Mutating a minibinder against a secreted protein from Xanthomonadales

The target was a secreted protein from Xanthomonadales.

Target sequence: MATIDSFVPAGSKALDTQRGDLTGAGHSDALVVISPPATGNEKLGEGQPRRVLLLTQNADGSVQKAAENNRIVPCARCGGLAGDPYAFSRVQPGQFTISISGGSRERWADDFTFKYSADKQTWLLDKVVRDLSDTETEQHNTLELTDKDFGTVTFQDFDPVTLKKVAALDEAGAQKQN

Starting binder sequence: GIEEFLKIIKPYVSPEDYEEAKKVLEEVEEVLSRGGSREEKNEVREKAKFIYRVLNRGPLPQEAVEFMMSILRALQ

This is the structural model for those sequences.
Amino acid sequence: MATIDSFVPAGSKALDTQRGDLTGAGHSDALVVISPPATGNEKLGEGQPRRVLLLTQNADGSVQKAAENNRIVPCARCGGLAGDPYAFSRVQPGQFTISISGGSRERWADDFTFKYSADKQTWLLDKVVRDLSDTETEQHNTLELTDKDFGTVTFQDFDPVTLKKVAALDEAGAQKQN
Amino acid sequence: GIEEFLKIIKPYVSPEDYEEAKKVLEEVEEVLSRGGSREEKNEVREKAKFIYRVLNRGPLPQEAVEFMMSILRALQ
């Protein structure tokens, strides 16, 4: 009988485990963020990305892996001078959100929300909120994306590098509209 | 602010989690109020992320979730 712990390989760690109803069907499911083993010698920007697992509960109370993604959550040292880019996740009935952030002088933050599609029997990207800010000038830009921008994308296939980017910040702090 | 956030979450979390969240957010407020260094902000940001992961295991009002996100942004 598979439990949540059985999906965490030896040497890896469950950085975050969020229990909840991932499909909206009332089951006790789980979202697990797995950090791979660290060597201790990683430099800024080095390391393997985290795996995000979606585990759904079977009728007998065991769990099975329904999906995974290793492109959403960067490595521990991949968030720039702001530190570990993983912030948190939240599970709600039939949906979940993963939050990441990073940068140095310019700080970025992304929230990715996925919703369960009964028709496709999988989770689809539903909404993305991207923020970009400059810690010295306090300028910021925000970009909200929906399926009208990215189309139909499953959680398993999603790669944040494919998304539209937030508009660059002005160096002097001024914003002009055309 | 922090005081209002703590009132909001109190019925939804264990006393132990409430006290830890209070401790962490008071530390966050202290660092932010004096304009703490990047290293100090990074340290309290990691503590805030950890406690937020714990709080997110329960049913929280959306207002509380939005506050948690705003704090992490302020600590960047």

All structures and binding effects described here were computed, and none was measured.

The first mutant was Arg53Lys/Leu60Val. Our calculations indicated that it strongly disfavored complex formation, and the starting binder remained the working design. Binder Arg53, on helix 3, had rested against target Asp16, Tyr86 and Phe88 and hydrogen-bonded to the backbone of Tyr86 and Ala87. The backbone of binder Leu60 had bonded to target Arg90. The mutant could not be placed reliably on the target. Lysine lacks arginine's broad, hydrogen-bonding guanidinium group, but either mutation could have been responsible.

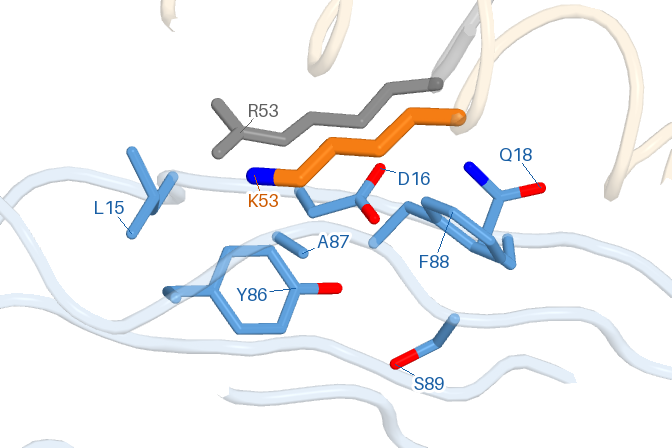
Arg53Lys near target Asp16, Tyr86 and Phe88, with the old side chain gray, the new one orange and target residues blue. Dashes in these pictures mark polar contacts in a single prediction; the description keeps to bonds found in a majority of the models.

For this binder, Ala74Arg was predicted to be roughly binding-neutral, and it was not kept. Neither side chain at this helix 4 position made lasting contact with the target. Elsewhere, binder Asn42 gained a hydrogen bond to target Arg107, while binder Gln76 lost its bond to the backbone of target Trp108.

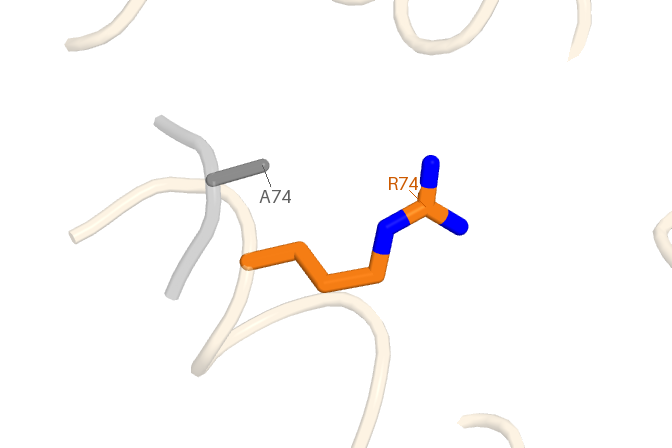
Ala74Arg, with no target residue near enough to draw.

Looking at Arg38Lys/Asn56Lys, the computed verdict was strongly unfavorable. On helix 3, binder Arg38 had leaned on target Leu81, and binder Asn56 had lain against target Arg90 and hydrogen-bonded to it. No dependable arrangement emerged for the mutant. A lysine beside Arg90 may have introduced charge repulsion, although the two mutations were not separated.

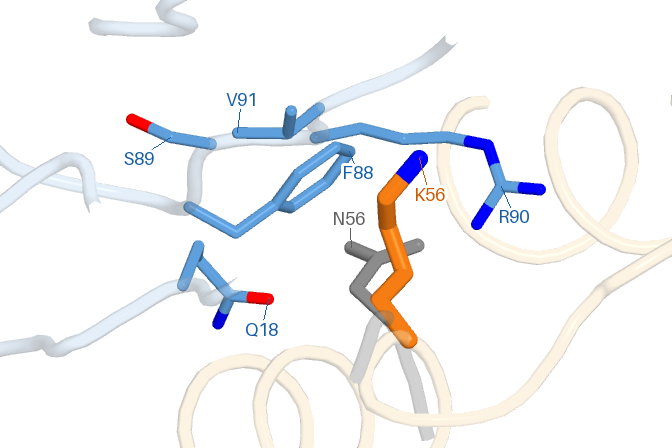
Asn56Lys, overlaid on the earlier pose near target Phe88, Ser89 and Arg90.

What Asn56Ala/Arg73Val did was sharply reduce predicted binding. Alanine removed the amide that had bonded to target Arg90, and valine removed the charge on helix 4 that had formed a salt bridge with target Asp131. The binder's placement became uncertain, and the cost could not be assigned to either loss alone.

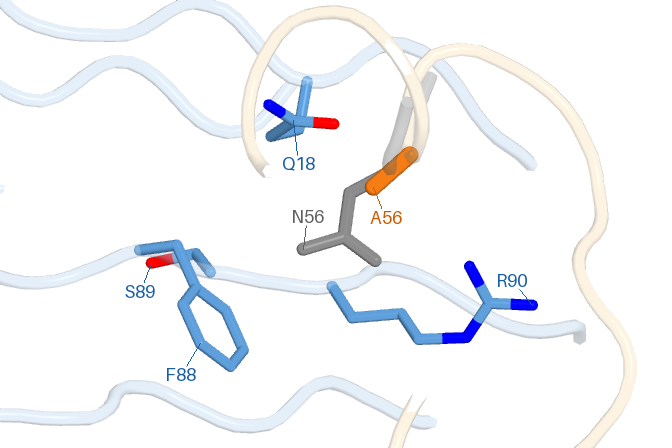
Asn56Ala, overlaid on the earlier pose near target Gln18, Phe88 and Arg90.

Our calculations indicated that Leu60Ser strongly disfavored complex formation. Binder Leu60, in the loop between helices 3 and 4, had bonded to target Arg90 through its backbone, which serine could also do in principle. The mutant nevertheless found no well-defined position, suggesting that the leucine side chain helped to hold the loop in shape.

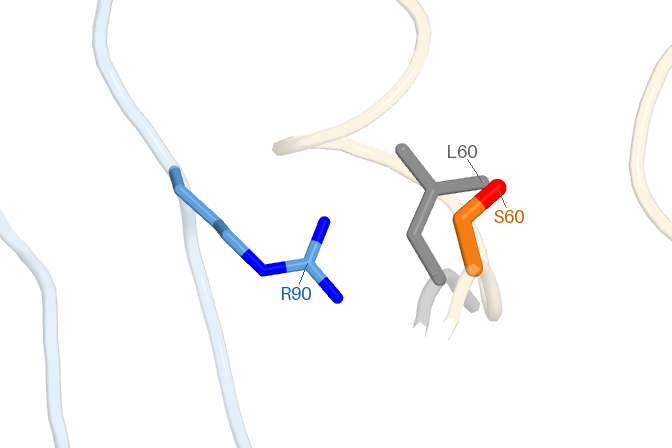
Leu60Ser, overlaid on the earlier pose beside target Arg90.

For this binder, Lys49Arg/Arg53Met was predicted to hinder binding severely. Binder Lys49 had hydrogen-bonded to the backbone of target Asp84 and Tyr86, next to the backbone bonds made by binder Arg53. The mutant complex was too uncertain to interpret. Methionine's side chain cannot donate such bonds and arginine is bulkier than lysine, so either may have disturbed this patch.

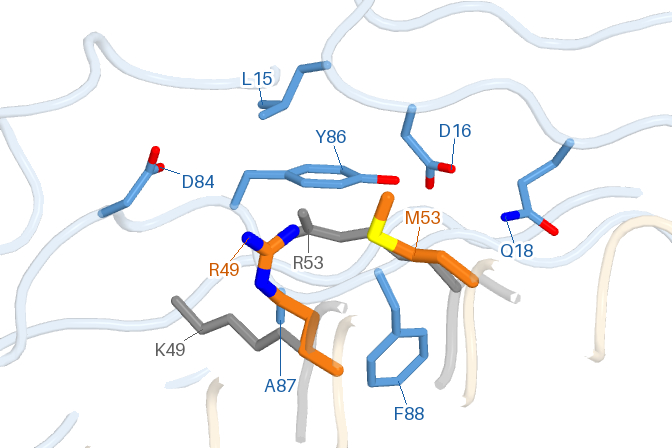
Lys49Arg/Arg53Met with target Asp84, Tyr86, Ala87 and Phe88.

Looking at Glu46Asn, the predicted verdict was strongly unfavorable. Binder Glu46, on helix 3, had only grazed target Asp84, and removing an acid near another acid might have seemed harmless. Yet the mutant had no reliable placement, a result the contacts did not explain.

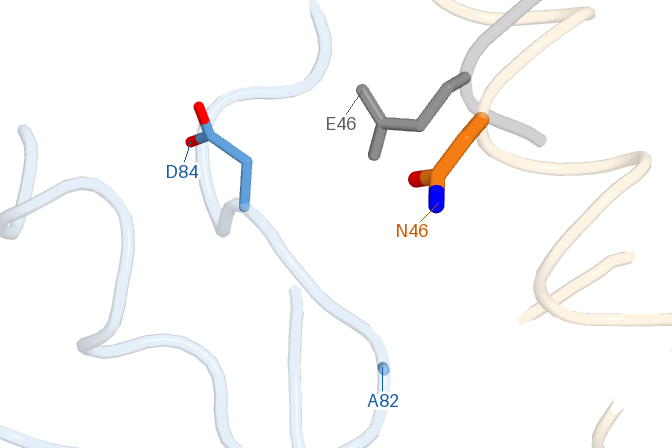
Glu46Asn with target Ala82 and Asp84.

What Leu60Ala did was greatly reduce modelled binding. As with serine, the complex was poorly defined, and the backbone bond to target Arg90 could not be confirmed. Both a polar and a nonpolar small residue had now fared badly, so the loop probably depended on leucine's size and shape. The earlier valine mutant fitted that reading too.

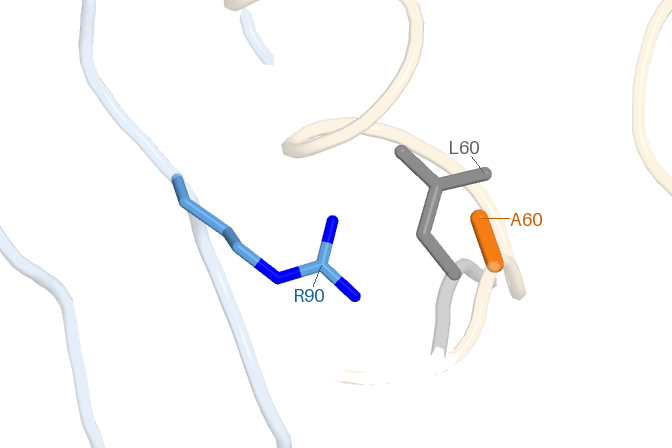
Leu60Ala, overlaid on the earlier pose beside target Arg90.

Our calculations indicated that Gln76Glu heavily disfavored complex formation. Gln76, the binder's last residue, had rested on target Arg107 and hydrogen-bonded to the backbone of target Trp108. Glutamate might have been expected to attract the arginine, but the mutant settled into no clear position. Losing the amide's hydrogen-bond donor was one possible cause, although the Trp108 bond had disappeared without penalty in Ala74Arg.

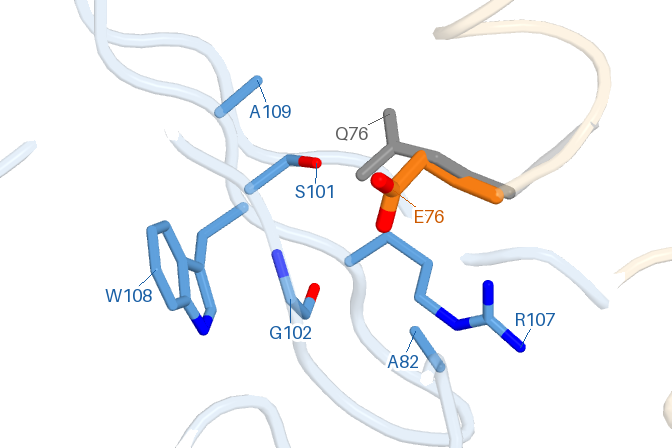
Gln76Glu, overlaid on the earlier pose near target Arg107, Trp108 and Ala109.

For this binder, Pro59Trp was predicted to hinder binding. The loop proline had brushed target Arg90, whereas tryptophan made no persistent contact and the binder shifted. Binder Arg53 lost its contacts with target Gln18 and Phe88 and met Leu15 instead. Binder Asn42 traded a hydrogen bond to target Leu81 for one to Arg107, and binder Tyr52 bonded to the backbone of target Ser89. Proline's rigidity may have supported the original alignment.

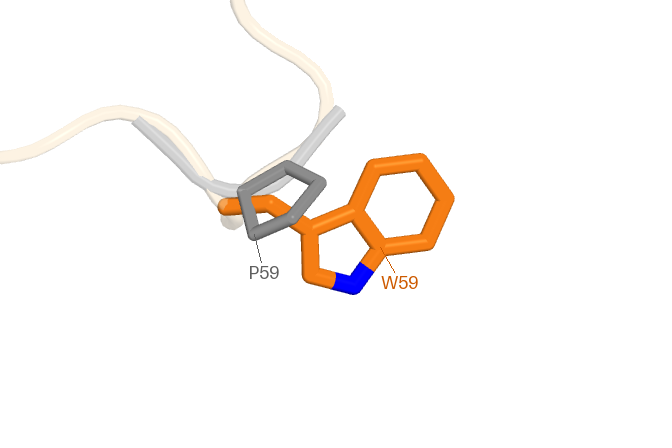
Pro59Trp, with the old binder overlaid on the new pose and no target residue near enough to draw.

Looking at Arg53Leu, the computed verdict was strongly unfavorable. This mutation isolated position 53, and it was enough to leave the binder without a credible placement. Leucine could offer a nonpolar surface to target Tyr86 and Phe88, but no side-chain bonds to the target backbone. Together with the lysine and methionine mutants, this suggested a need for arginine's reach and guanidinium group.

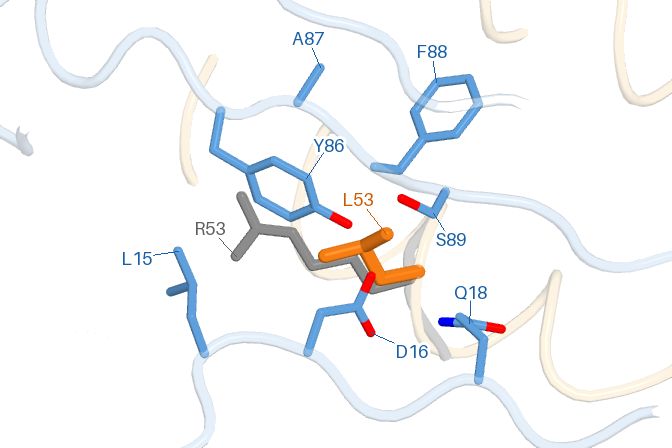
Arg53Leu, overlaid on the earlier pose near target Asp16, Tyr86, Ala87 and Phe88.

What Leu25Phe did was reduce predicted binding. This helix 2 position had no sustained target contact with either residue. Even so, binder Gly58 lost its backbone bond to target Arg90, and binder Gln76 lost its bond to target Trp108. The larger ring may have altered the binder's own packing and affected the interface indirectly.

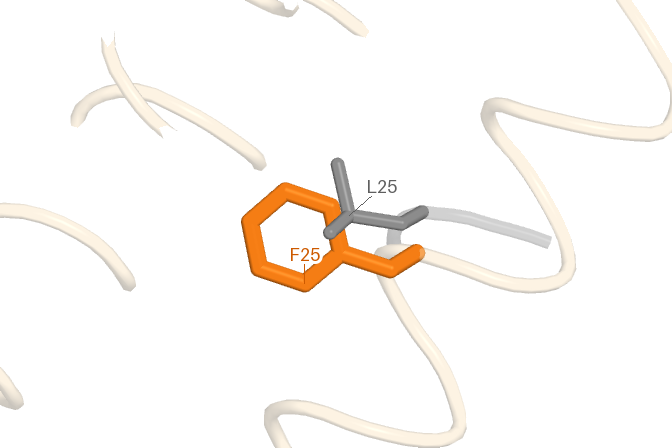
Leu25Phe, with no target residue within drawing range.

Our calculations indicated that Arg57Ser disfavored complex formation. Binder Arg57, at the end of helix 3, had made only glancing contact with target Thr17 and Gln18, and the mutant's position was uncertain. Such light contacts explained little, though a long, positive side chain may have suited the neighborhood of target Asp16.

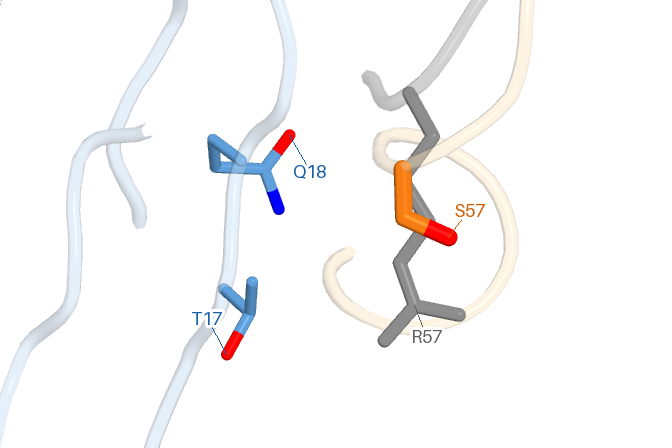
Arg57Ser with target Thr17 and Gln18.

For this binder, Gly58Tyr/Leu72His was predicted to help binding greatly, and it became the working design. On helix 4, His72 lay against target Phe88 as leucine had. In the loop, Tyr58 made no consistent contact, and the backbone bonds from binder positions 58 and 60 to target Arg90 were lost, as were bonds to the backbone of target Leu81 and Ala82. In exchange, binder Arg38 gained contact with target Arg105 and a salt bridge to Glu136, and binder Arg45 settled against target Arg107. These new contacts may have driven the gain, but neither mutation could be credited alone.

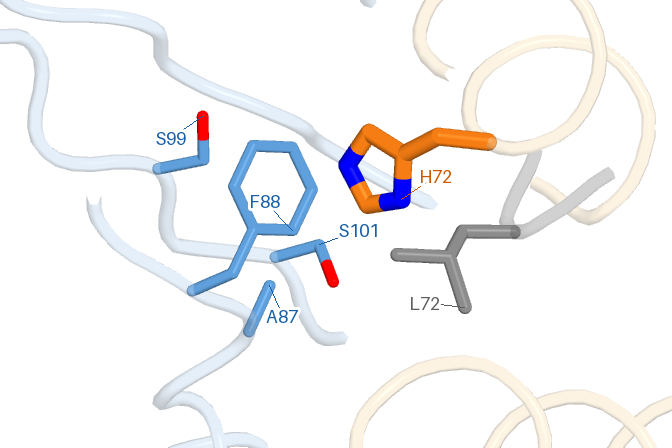
Leu72His with target Ala87, Phe88, Ser99 and Ser101.

Looking at Met69Tyr, made on the new working design, the predicted verdict was unfavorable. Both residues at this helix 4 position sat against target Phe88, and binder Asn56 even gained a backbone bond to target Arg90. The contacts did not account for the decline. Perhaps flexible methionine fitted beside the phenyl ring better than a rigid tyrosine did.

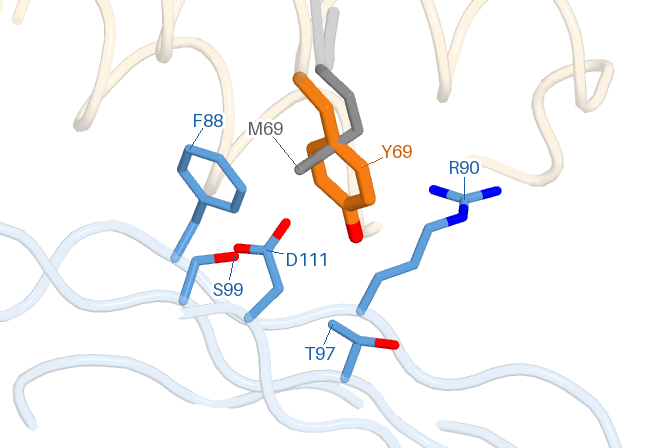
Met69Tyr with target Phe88, Arg90 and Asp111.

What Arg57Phe/Met69Asn did was sharply reduce computed binding. In the working design, binder Arg57 formed a salt bridge with target Asp16 and bonded to the backbone of Thr17, whereas phenylalanine merely skimmed target Gln18. Binder Asn69 kept little of methionine's contact with target Phe88, and contacts around target Arg105 and Arg107 were lost or rearranged. Losing the charge pair and the nonpolar cover could both have contributed.

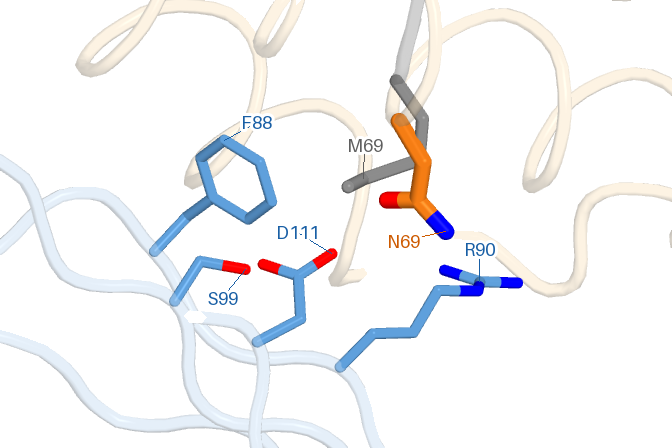
Met69Asn with target Phe88, Arg90, Ser99 and Asp111.

Our calculations indicated that Tyr52Met favored complex formation, and it was carried into the working design. Methionine on helix 3 kept the contact that tyrosine had made with target Phe88, and binder Asn56 gained a backbone bond to target Arg90. That bond had also appeared with Met69Tyr, so it was unlikely to be the whole explanation. A flexible side chain may have fitted the ring more comfortably.

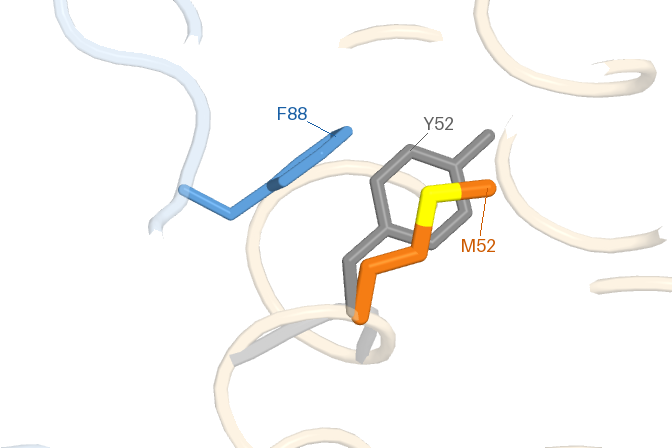
Tyr52Met with target Phe88.

The best design overall carried Tyr52Met/Gly58Tyr/Leu72His. It was predicted to bind far better than the starting binder, and its interface was modelled with confidence.

Final binder sequence: GIEEFLKIIKPYVSPEDYEEAKKVLEEVEEVLSRGGSREEKNEVREKAKFIMRVLNRYPLPQEAVEFMMSIHRALQ

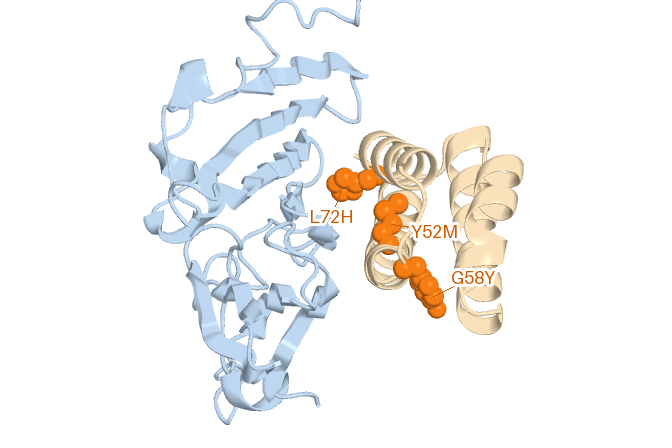
The final complex, with the target pale blue, the binder pale orange and side chains that differ from the start as orange spheres.

The predictions favored a binder that surrounded target Phe88 with side chains from helices 3 and 4. Flexible, nonpolar methionine was preferred to tyrosine at both binder positions 52 and 69. His72 also met the ring and was favored in combination with Tyr58, whose backbone bonded to target Arg90 in the final model.

Around that center, the favored design relied on polar side chains. Binder Arg53 had the clearest support, and together with Lys49 it bonded to the target backbone between Asp84 and Ala87. The neutral amide of binder Asn56 engaged target Arg90, and that of binder Gln76 engaged target Arg107. Binder arginines paired with the target's acids: Arg38 with Glu136, Arg57 with Asp16, and Arg73 with Asp111 and Asp131. Binder positions 38, 49, 56 and 73 were changed only in double mutants, so their individual importance remained uncertain.

The predictions argued against replacing binder Arg53 or Arg57, putting an acid at position 76, shrinking Leu60, or exchanging Pro59 for tryptophan. They also favored keeping binder Leu25 and Glu46, where the mutations tried lowered predicted binding despite little or no direct contact with the target.